# Varying a minibinder against a VOC family protein

The target is a VOC family protein from Gammaproteobacteria: MIPNNADDKSEDKSMTQPLGTIRQLAYVVKDMNTALDYWINTLGARPFFTMEHAALENQKYYGEPTNADISVALGNSGDLQIELIVQHNEAKSVYKDFLEAGRQGVHHIALMPEDYAATHAQYLSSGHKPAFELSLGGAPVVYFDTLDKVGHYIELWDNSSVFKDMFLLVEDAAKNWDGSNPVRPMPLG

The starting binder: MDSEKMTPAELRQSIAEAEEEVRKNEAILNGGASKDYTDTHKQDMRFYAGVHKYGIKRAEEGLQ

Here is the predicted structure of the unmutated complex.
């Protein structure tokens, strides 16, 4: 009689990881083109979709207003989204803190909890501190300062349809890549 | 690769919600309210409209 994990599959519901699963691995880089070249041509993650000078609304850095100016590129490594981030200005941010510490590389993981508000409250009640807060397309995003726990930030995204569709758009393009245009702007409507 | 498949009713609801978001964005972009938004914000609204349209197409394919 061999022990097995059949019970794990019999309860395959959205509640298996209530705080959310890892949906994205994000990198802060000094030079976007250098990073894109490596990810595309060496690691084979392609295509990447770019969003230059993203409108990060209502930005708060440890509770204080700021105006970080970043560009991002989104691609997929299998089912995991890869985000590359460069900051253009000198505004205070979790991205600039990372670079000023002499770091480049893995900046955060992103989770998309089923219930953003409840998960956010749970992180706060557990003593986690918001390092960076903002809105994207009207939906909230928070970075928790978890450097002393996991060596990087943890980002929570609202479980909005626009975020889920953005993940699928990038993932579908990677699965169906036709060999052309490995770097593309995010599509406009 | 996700075992979370939406039902036809859920797919139709998601389409209706995304269509409403597209209509709201287009009304702002094409109307008098557009002067109250920066060029960067309007570019992001166009990005998110494009994402919503992609989601609609994908959900419609799921109804096949």
């Amino acid at each position: 009689m061999i022990p097995n994990n059949a019970d794990d599959k019999s309860e395959d519901k959205s509640m298996t990881q209530p705080l959310g699963t890892i949906r994205q691995l994000a990198y802060v880089v000094k030079d976007m083109n250098t990073a894109l070249d490596y990810w595309i041509n060496t690691l084979g993650a392609r295509p990447f979709f770019t969003m230059e000078h993203a409108a990060l609304e209502n930005q708060k850095y440890y509770g204080e207003p700021t105006n970080a100016d970043i560009s991002v590129a989104l691609g997929n490594s299998g089912d995991l989204q890869i985000e590359l981030i460069v900051q253009h200005n000198e505004a205070k941010s979790v991205y600039k803190d990372f670079l000023e510490a002499g770091r480049q590389g893995v900046h955060h993981i992103a989770l998309m909890p089923e219930d953003y508000a409840a998960t956010h409250a749970q992180y706060l009640s557990s003593g986690h501190k918001p390092a960076f807060e903002l809105s994207l397309g009207g939906a909230p995003v928070v970075y928790f300062d978890t450097l002393d726990k996991v060596g990087h930030y943890i980002e929570l995204w609202d479980n909005s349809s626009v975020f889920k569709d953005m993940f699928l758009l990038v993932e579908d393009a990677a699965k169906n890549w036709d060999g052309s245009n490995p770097v593309r702007p995010m599509p406009l409507g | 690769m996700d075992s979370e498949k939406m039902t036809p009713a859920e797919l139709r609801q998601s389409i209706a919600e995304a269509e409403e978001e597209v209509r709201k964005n287009e009304a702002i972009l094409n109307g008098g309210a557009s002067k109250d938004y920066t060029d960067t914000h309007k570019q992001d609204m166009r990005f998110y409209a494009g994402v919503h349209k992609y989601g609609i197409k994908r959900a419609e394919e799921g109804l096949q």

Every structure here is a computed model, and every binding outcome is a prediction rather than a measurement.

## Arg58 to Leu

Is mutating the binder's Arg58 to Leu a gain, a loss, or a wash?

Result: A predicted loss. Arg58, on helix 3, rests against target Leu168 and forms a salt bridge with target Asp172. Leucine cannot pair with that charge, which may explain why this variant has no reliable bound position. The starting design remains the template.

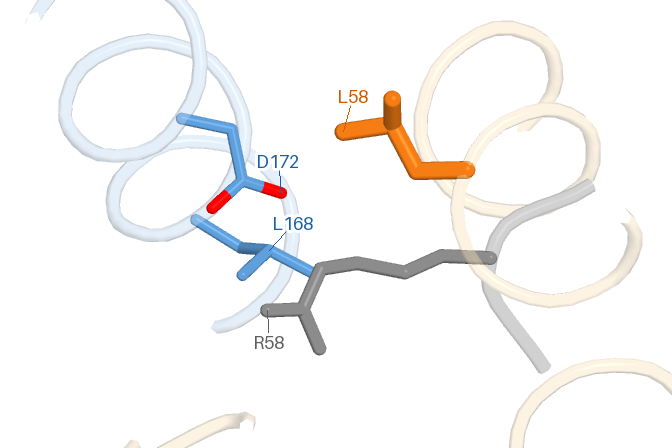
Arg58 to Leu, with the old side chain gray, the new one orange, and target Leu168 and Asp172 blue. In every panel, a dashed line is a polar contact in that particular model; a bond that most other predictions lack is treated as absent in the text.

## Asp44 to Ser and Arg58 to Lys

Is the effect of Asp44 to Ser with Arg58 to Lys on predicted affinity positive, negative, or null?

Result: Negative. In the template, Asp44 on helix 3 hydrogen-bonds to the backbone of target Ala55. Serine is shorter, while lysine keeps arginine's charge but not its shape. The complex is too uncertain to interpret, and neither mutation can be blamed alone.

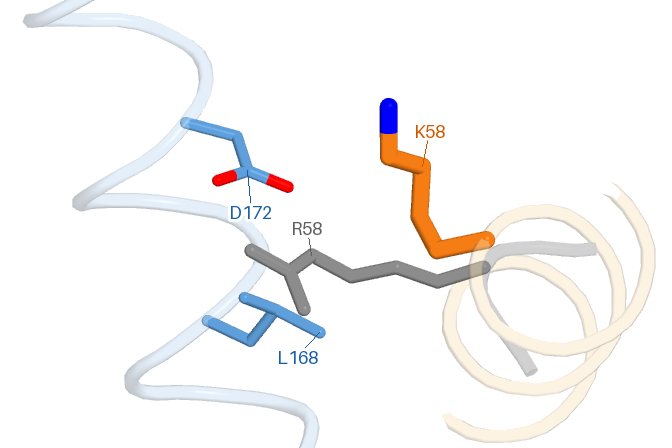
Arg58 to Lys beside target Leu168 and Asp172.

## Ser3 to Asn

Which direction does modelled binding move with Ser3 to Asn?

Result: Nowhere; it stays about flat. In this binder loop, neither small polar residue holds a steady contact with the target. The template keeps serine.

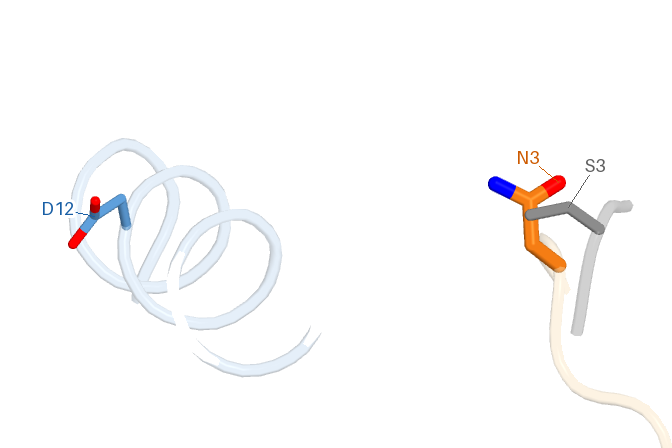
Ser3 to Asn, shown with target Asp12.

## Gly55 to Glu and Arg58 to Phe

With Gly55 to Glu and Arg58 to Phe, is the binder expected to become less sticky?

Result: Yes, it is predicted to be less sticky. Binder Gly55, on helix 3, grazes target Asp165, so glutamate could bring like charges together. Phenylalanine also removes the charge that pairs with target Asp172. Either could contribute, but no dependable pose emerges.

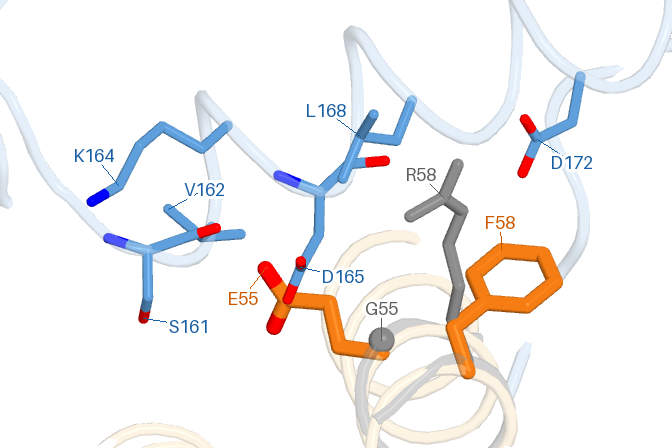
Gly55 to Glu and Arg58 to Phe laid onto the template's pose, near target Asp165, Leu168 and Asp172.

## Asp44 to Leu

Would you call Asp44 to Leu favourable or unfavourable for predicted binding?

Result: Unfavourable. Leucine's side chain cannot replace the hydrogen bond to the backbone of target Ala55, and the binder's placement becomes uncertain. This target loop probably prefers a polar partner.

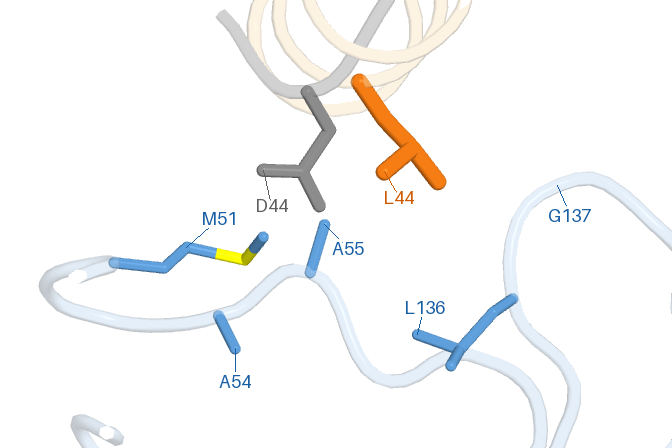
Asp44 to Leu among target Ala55, Leu136 and Gly137.

## Phe47 to Leu and Tyr54 to Asp

Does Phe47 to Leu with Tyr54 to Asp raise computed binding?

Result: It doesn't; it lowers it. On binder helix 3, Phe47 lies against target Met51, while Tyr54 touches target Leu169 and hydrogen-bonds to target Asp172. The variant has no convincing pose. Losing both rings and placing an acid near Asp172 are plausible costs that this trial cannot separate.

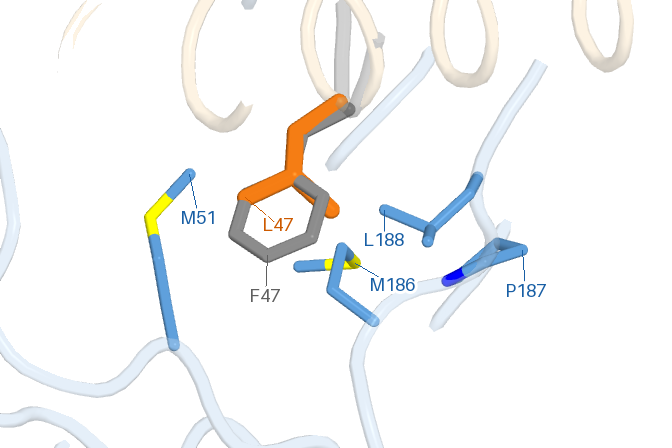
Phe47 to Leu laid onto the template's pose, with target Met51, Met186 and Leu188.

## Val51 to Ile

A quick check on Val51 to Ile: gain, loss, or wash?

Result: A predicted gain. Like valine, isoleucine at this helix 3 position meets Val162, Asp165 and Met166 on a target helix. Its extra carbon probably fills the same, largely hydrophobic space more snugly. Ile51 joins the template.

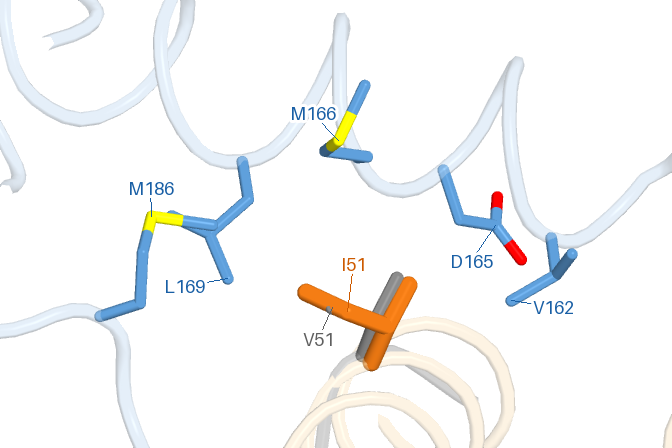
Val51 to Ile against target Val162, Asp165 and Met166.

## Ala49 to Val

Does Ala49 to Val have a positive, negative, or null effect on modelled affinity?

Result: Positive, by a large margin. Alanine on helix 3 only brushes Gly189, the target's last residue, whereas valine packs against it. Elsewhere, binder His41 regains a hydrogen bond to target Glu57, and binder Gln43 replaces Asp44 in packing against target Ala55. Binder Arg46 and His52 loosen from target Leu188 and Val162, respectively.

The added bulk may steady the target's tail, though these exchanges do not fully explain so large an effect. Val49 is carried forward.

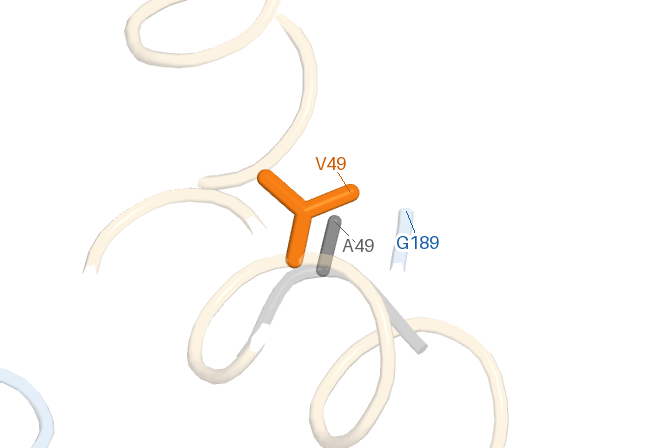
Ala49 to Val next to target Gly189.

## Met1 to Ile and Arg58 to Phe

Which way does predicted binding go with Met1 to Ile and Arg58 to Phe?

Result: Downward. The binder's first residue, previously unengaged, gains a backbone hydrogen bond to target Asp165, and binder Arg46 and His52 add contacts too. Phe58 lies against target Leu168 and Asp172, but the salt bridge disappears, as does binder Tyr54's packing against Asp172. Those losses may outweigh the additions here, although neither mutation is isolated.

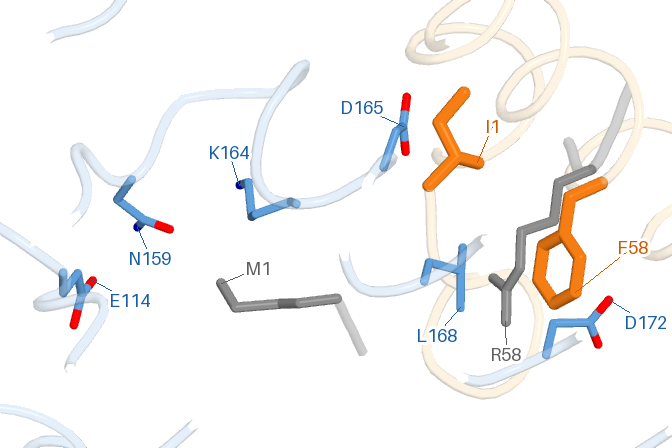
Met1 to Ile and Arg58 to Phe, with target Asp165, Leu168 and Asp172.

## Ile51 to Trp

Can you tell whether Ile51 to Trp makes the modelled binder less sticky?

Result: Yes, far less sticky in the prediction. In the current template, Ile51 nestles among target Val162, Asp165, Met166 and Met186. Tryptophan yields no trustworthy pose, probably because its double ring is too large for that space.

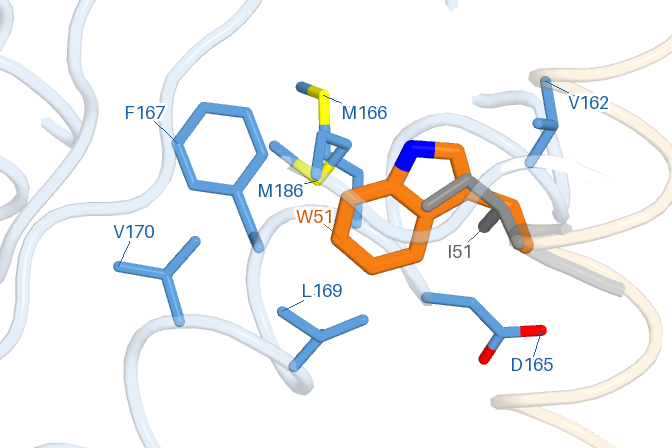
Ile51 to Trp laid onto the template's pose, among target Val162, Asp165, Met166 and Met186.

## Met1 to Arg and Arg58 to Glu

Are Met1 to Arg and Arg58 to Glu together favourable or unfavourable for computed binding?

Result: Strongly unfavourable. Binder Met1 has no steady contact to lose, but Glu58 would put a negative charge where arginine pairs with target Asp172. Repulsion is a reasonable inference, though the bound arrangement is unresolved and Arg1 may contribute.

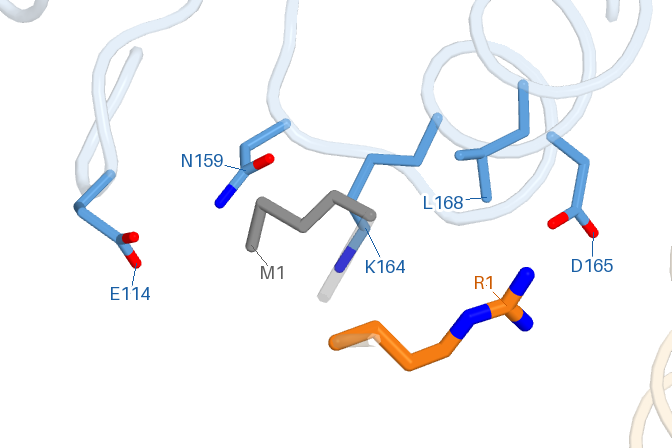
Met1 to Arg laid onto the template's pose, near target Glu114, Lys164 and Asp165.

## Ile51 to Tyr and His52 to Met

Would you say Ile51 to Tyr with His52 to Met raises predicted binding?

Result: It doesn't; it lowers it sharply. Binder His52 only skims target Ser161 and Val162, while its neighbour Ile51 is well packed. The variant cannot be placed reliably. Crowding by tyrosine would fit the tryptophan result, but methionine's share is unknown.

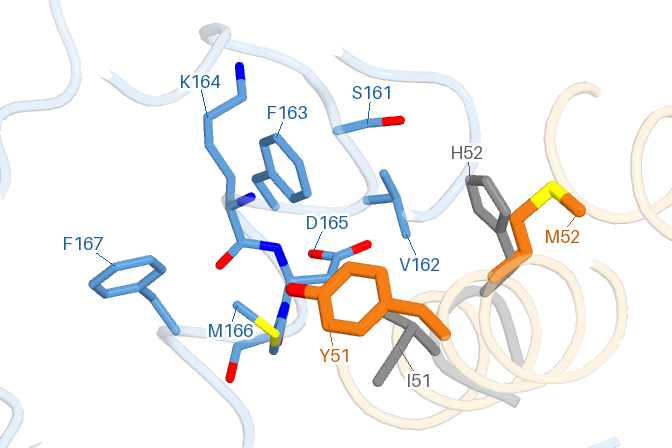
Ile51 to Tyr and His52 to Met laid onto the template's pose, along target Ser161, Val162, Asp165 and Met166.

## Ser3 to Tyr and Tyr48 to Gln

What about Ser3 to Tyr with Tyr48 to Gln: gain, loss, or wash?

Result: A predicted gain. Unlike serine, Tyr3 reaches the target helix, packing against its Asp165 and Leu168 and hydrogen-bonding to Asp165. Binder Met1 now engages target Ser161 and Asp165 too. On helix 3, Gln48 keeps tyrosine's contact with target Gly137 but not with Val162, and binder Asp44 leaves target Leu136.

The newly anchored binder loop may explain the benefit, but neither mutation is tested alone. Both enter the template.

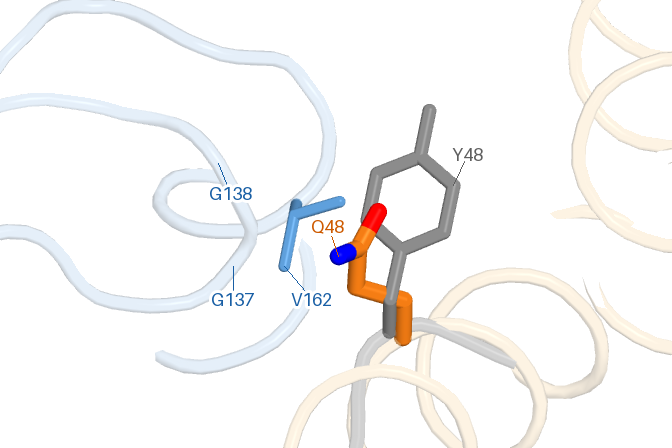
Tyr48 to Gln beside target Gly137, Gly138 and Val162.

## Arg58 to Met

Is the effect of Arg58 to Met on computed affinity positive, negative, or null?

Result: About null. Methionine gives up both the contact with target Leu168 and the salt bridge to target Asp172, and binder Tyr54 stops packing against Asp172. The bridge thus appears dispensable here, perhaps because binder Tyr3 now holds the same target helix. The template retains Arg58.

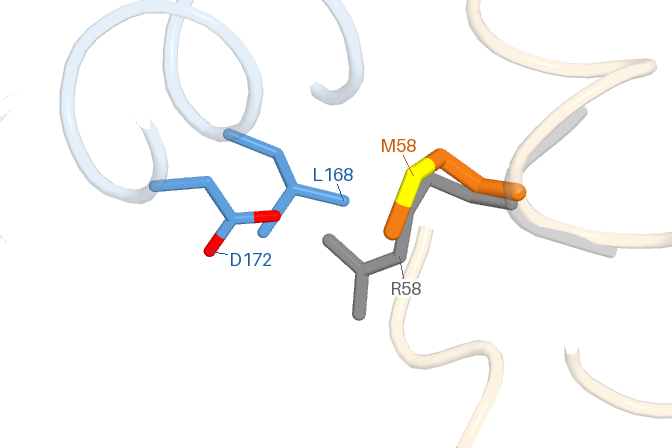
Arg58 to Met with target Leu168 and Asp172.

## Asp44 to Gln

In which direction does Asp44 to Gln move expected binding?

Result: Neither; it stays roughly level. Binder Asp44 now hydrogen-bonds to the backbone of target Gly137 and sits near the like charge of target Glu57. Neutral glutamine hydrogen-bonds to the target backbone at Ala55, Ser135, Gly137 and Gly138, and touches target Glu57 and Leu136. These richer contacts do not explain the flat outcome. Asp44 stays.

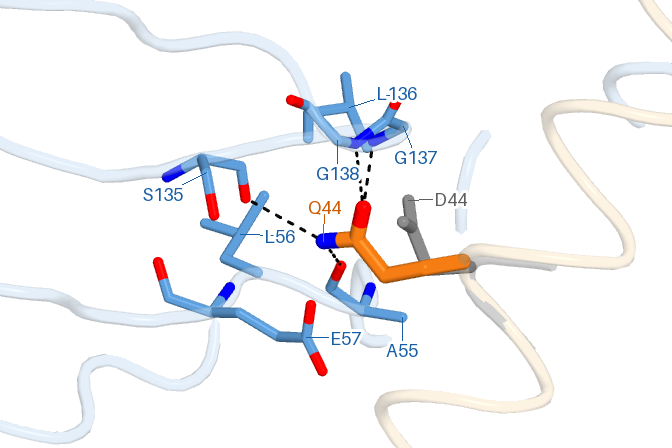
Asp44 to Gln among target Ala55, Glu57, Ser135, Gly137 and Gly138.

## Gln43 to Met

With Gln43 to Met, is the binder predicted to become less sticky?

Result: No, about equally sticky in the model. On helix 3, methionine keeps glutamine's contact with target Ala55 and adds target Leu188. Binder Arg46 also gains contacts with the target's tail. The extra contacts bring no evident benefit, and the template is unchanged.

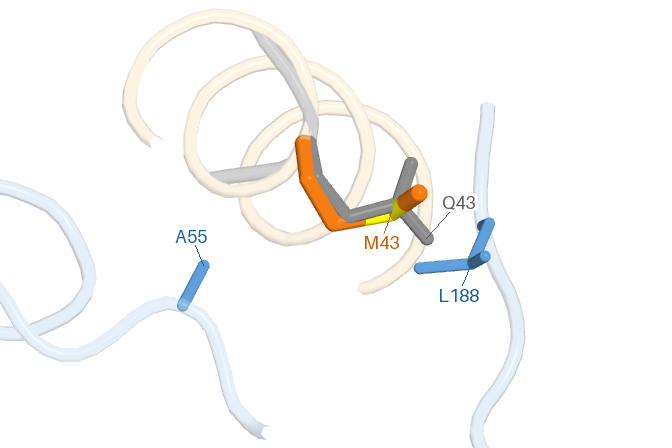
Gln43 to Met with target Ala55 and Leu188.

## What this target wants from a binder

The best design combines Ser3 to Tyr, Tyr48 to Gln, Ala49 to Val and Val51 to Ile. Its interface is modelled with confidence, and it is predicted to bind far better than the starting design.

Its sequence: MDYEKMTPAELRQSIAEAEEEVRKNEAILNGGASKDYTDTHKQDMRFQVGIHKYGIKRAEEGLQ

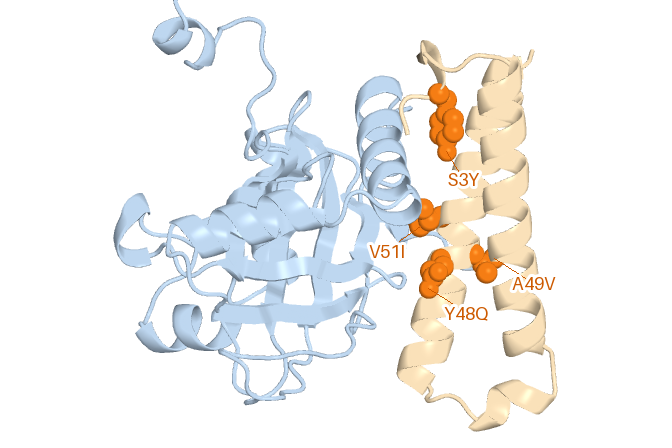
The whole final complex, with the target pale blue, the binder pale orange, and side chains that differ from the start as orange spheres.

Binder helix 3 carries most of the interface. The predictions favor medium-sized, branched hydrophobic residues at two of its positions: valine at 49, against target Gly189, and isoleucine at 51, against target Val162, Met166 and Met186. They also favor keeping Phe47 in the hydrophobic patch around target Met51 and Tyr54 beside target Leu169 and Asp172, though these are only tested together. Likewise, Tyr3, reaching target Asp165 and Leu168, and Gln48, against target Gly137, are favored as a pair.

Binder position 44 appears to need a polar side chain that reaches the target backbone, such as aspartate or glutamine. At 58, arginine complements target Asp172, although methionine does about as well in the best design. The predictions argue against large aromatic rings at 51, leucine at 44 or 58, and, on the weaker evidence of paired mutations, acidic residues at 54, 55 or 58, facing target Asp165 and Asp172.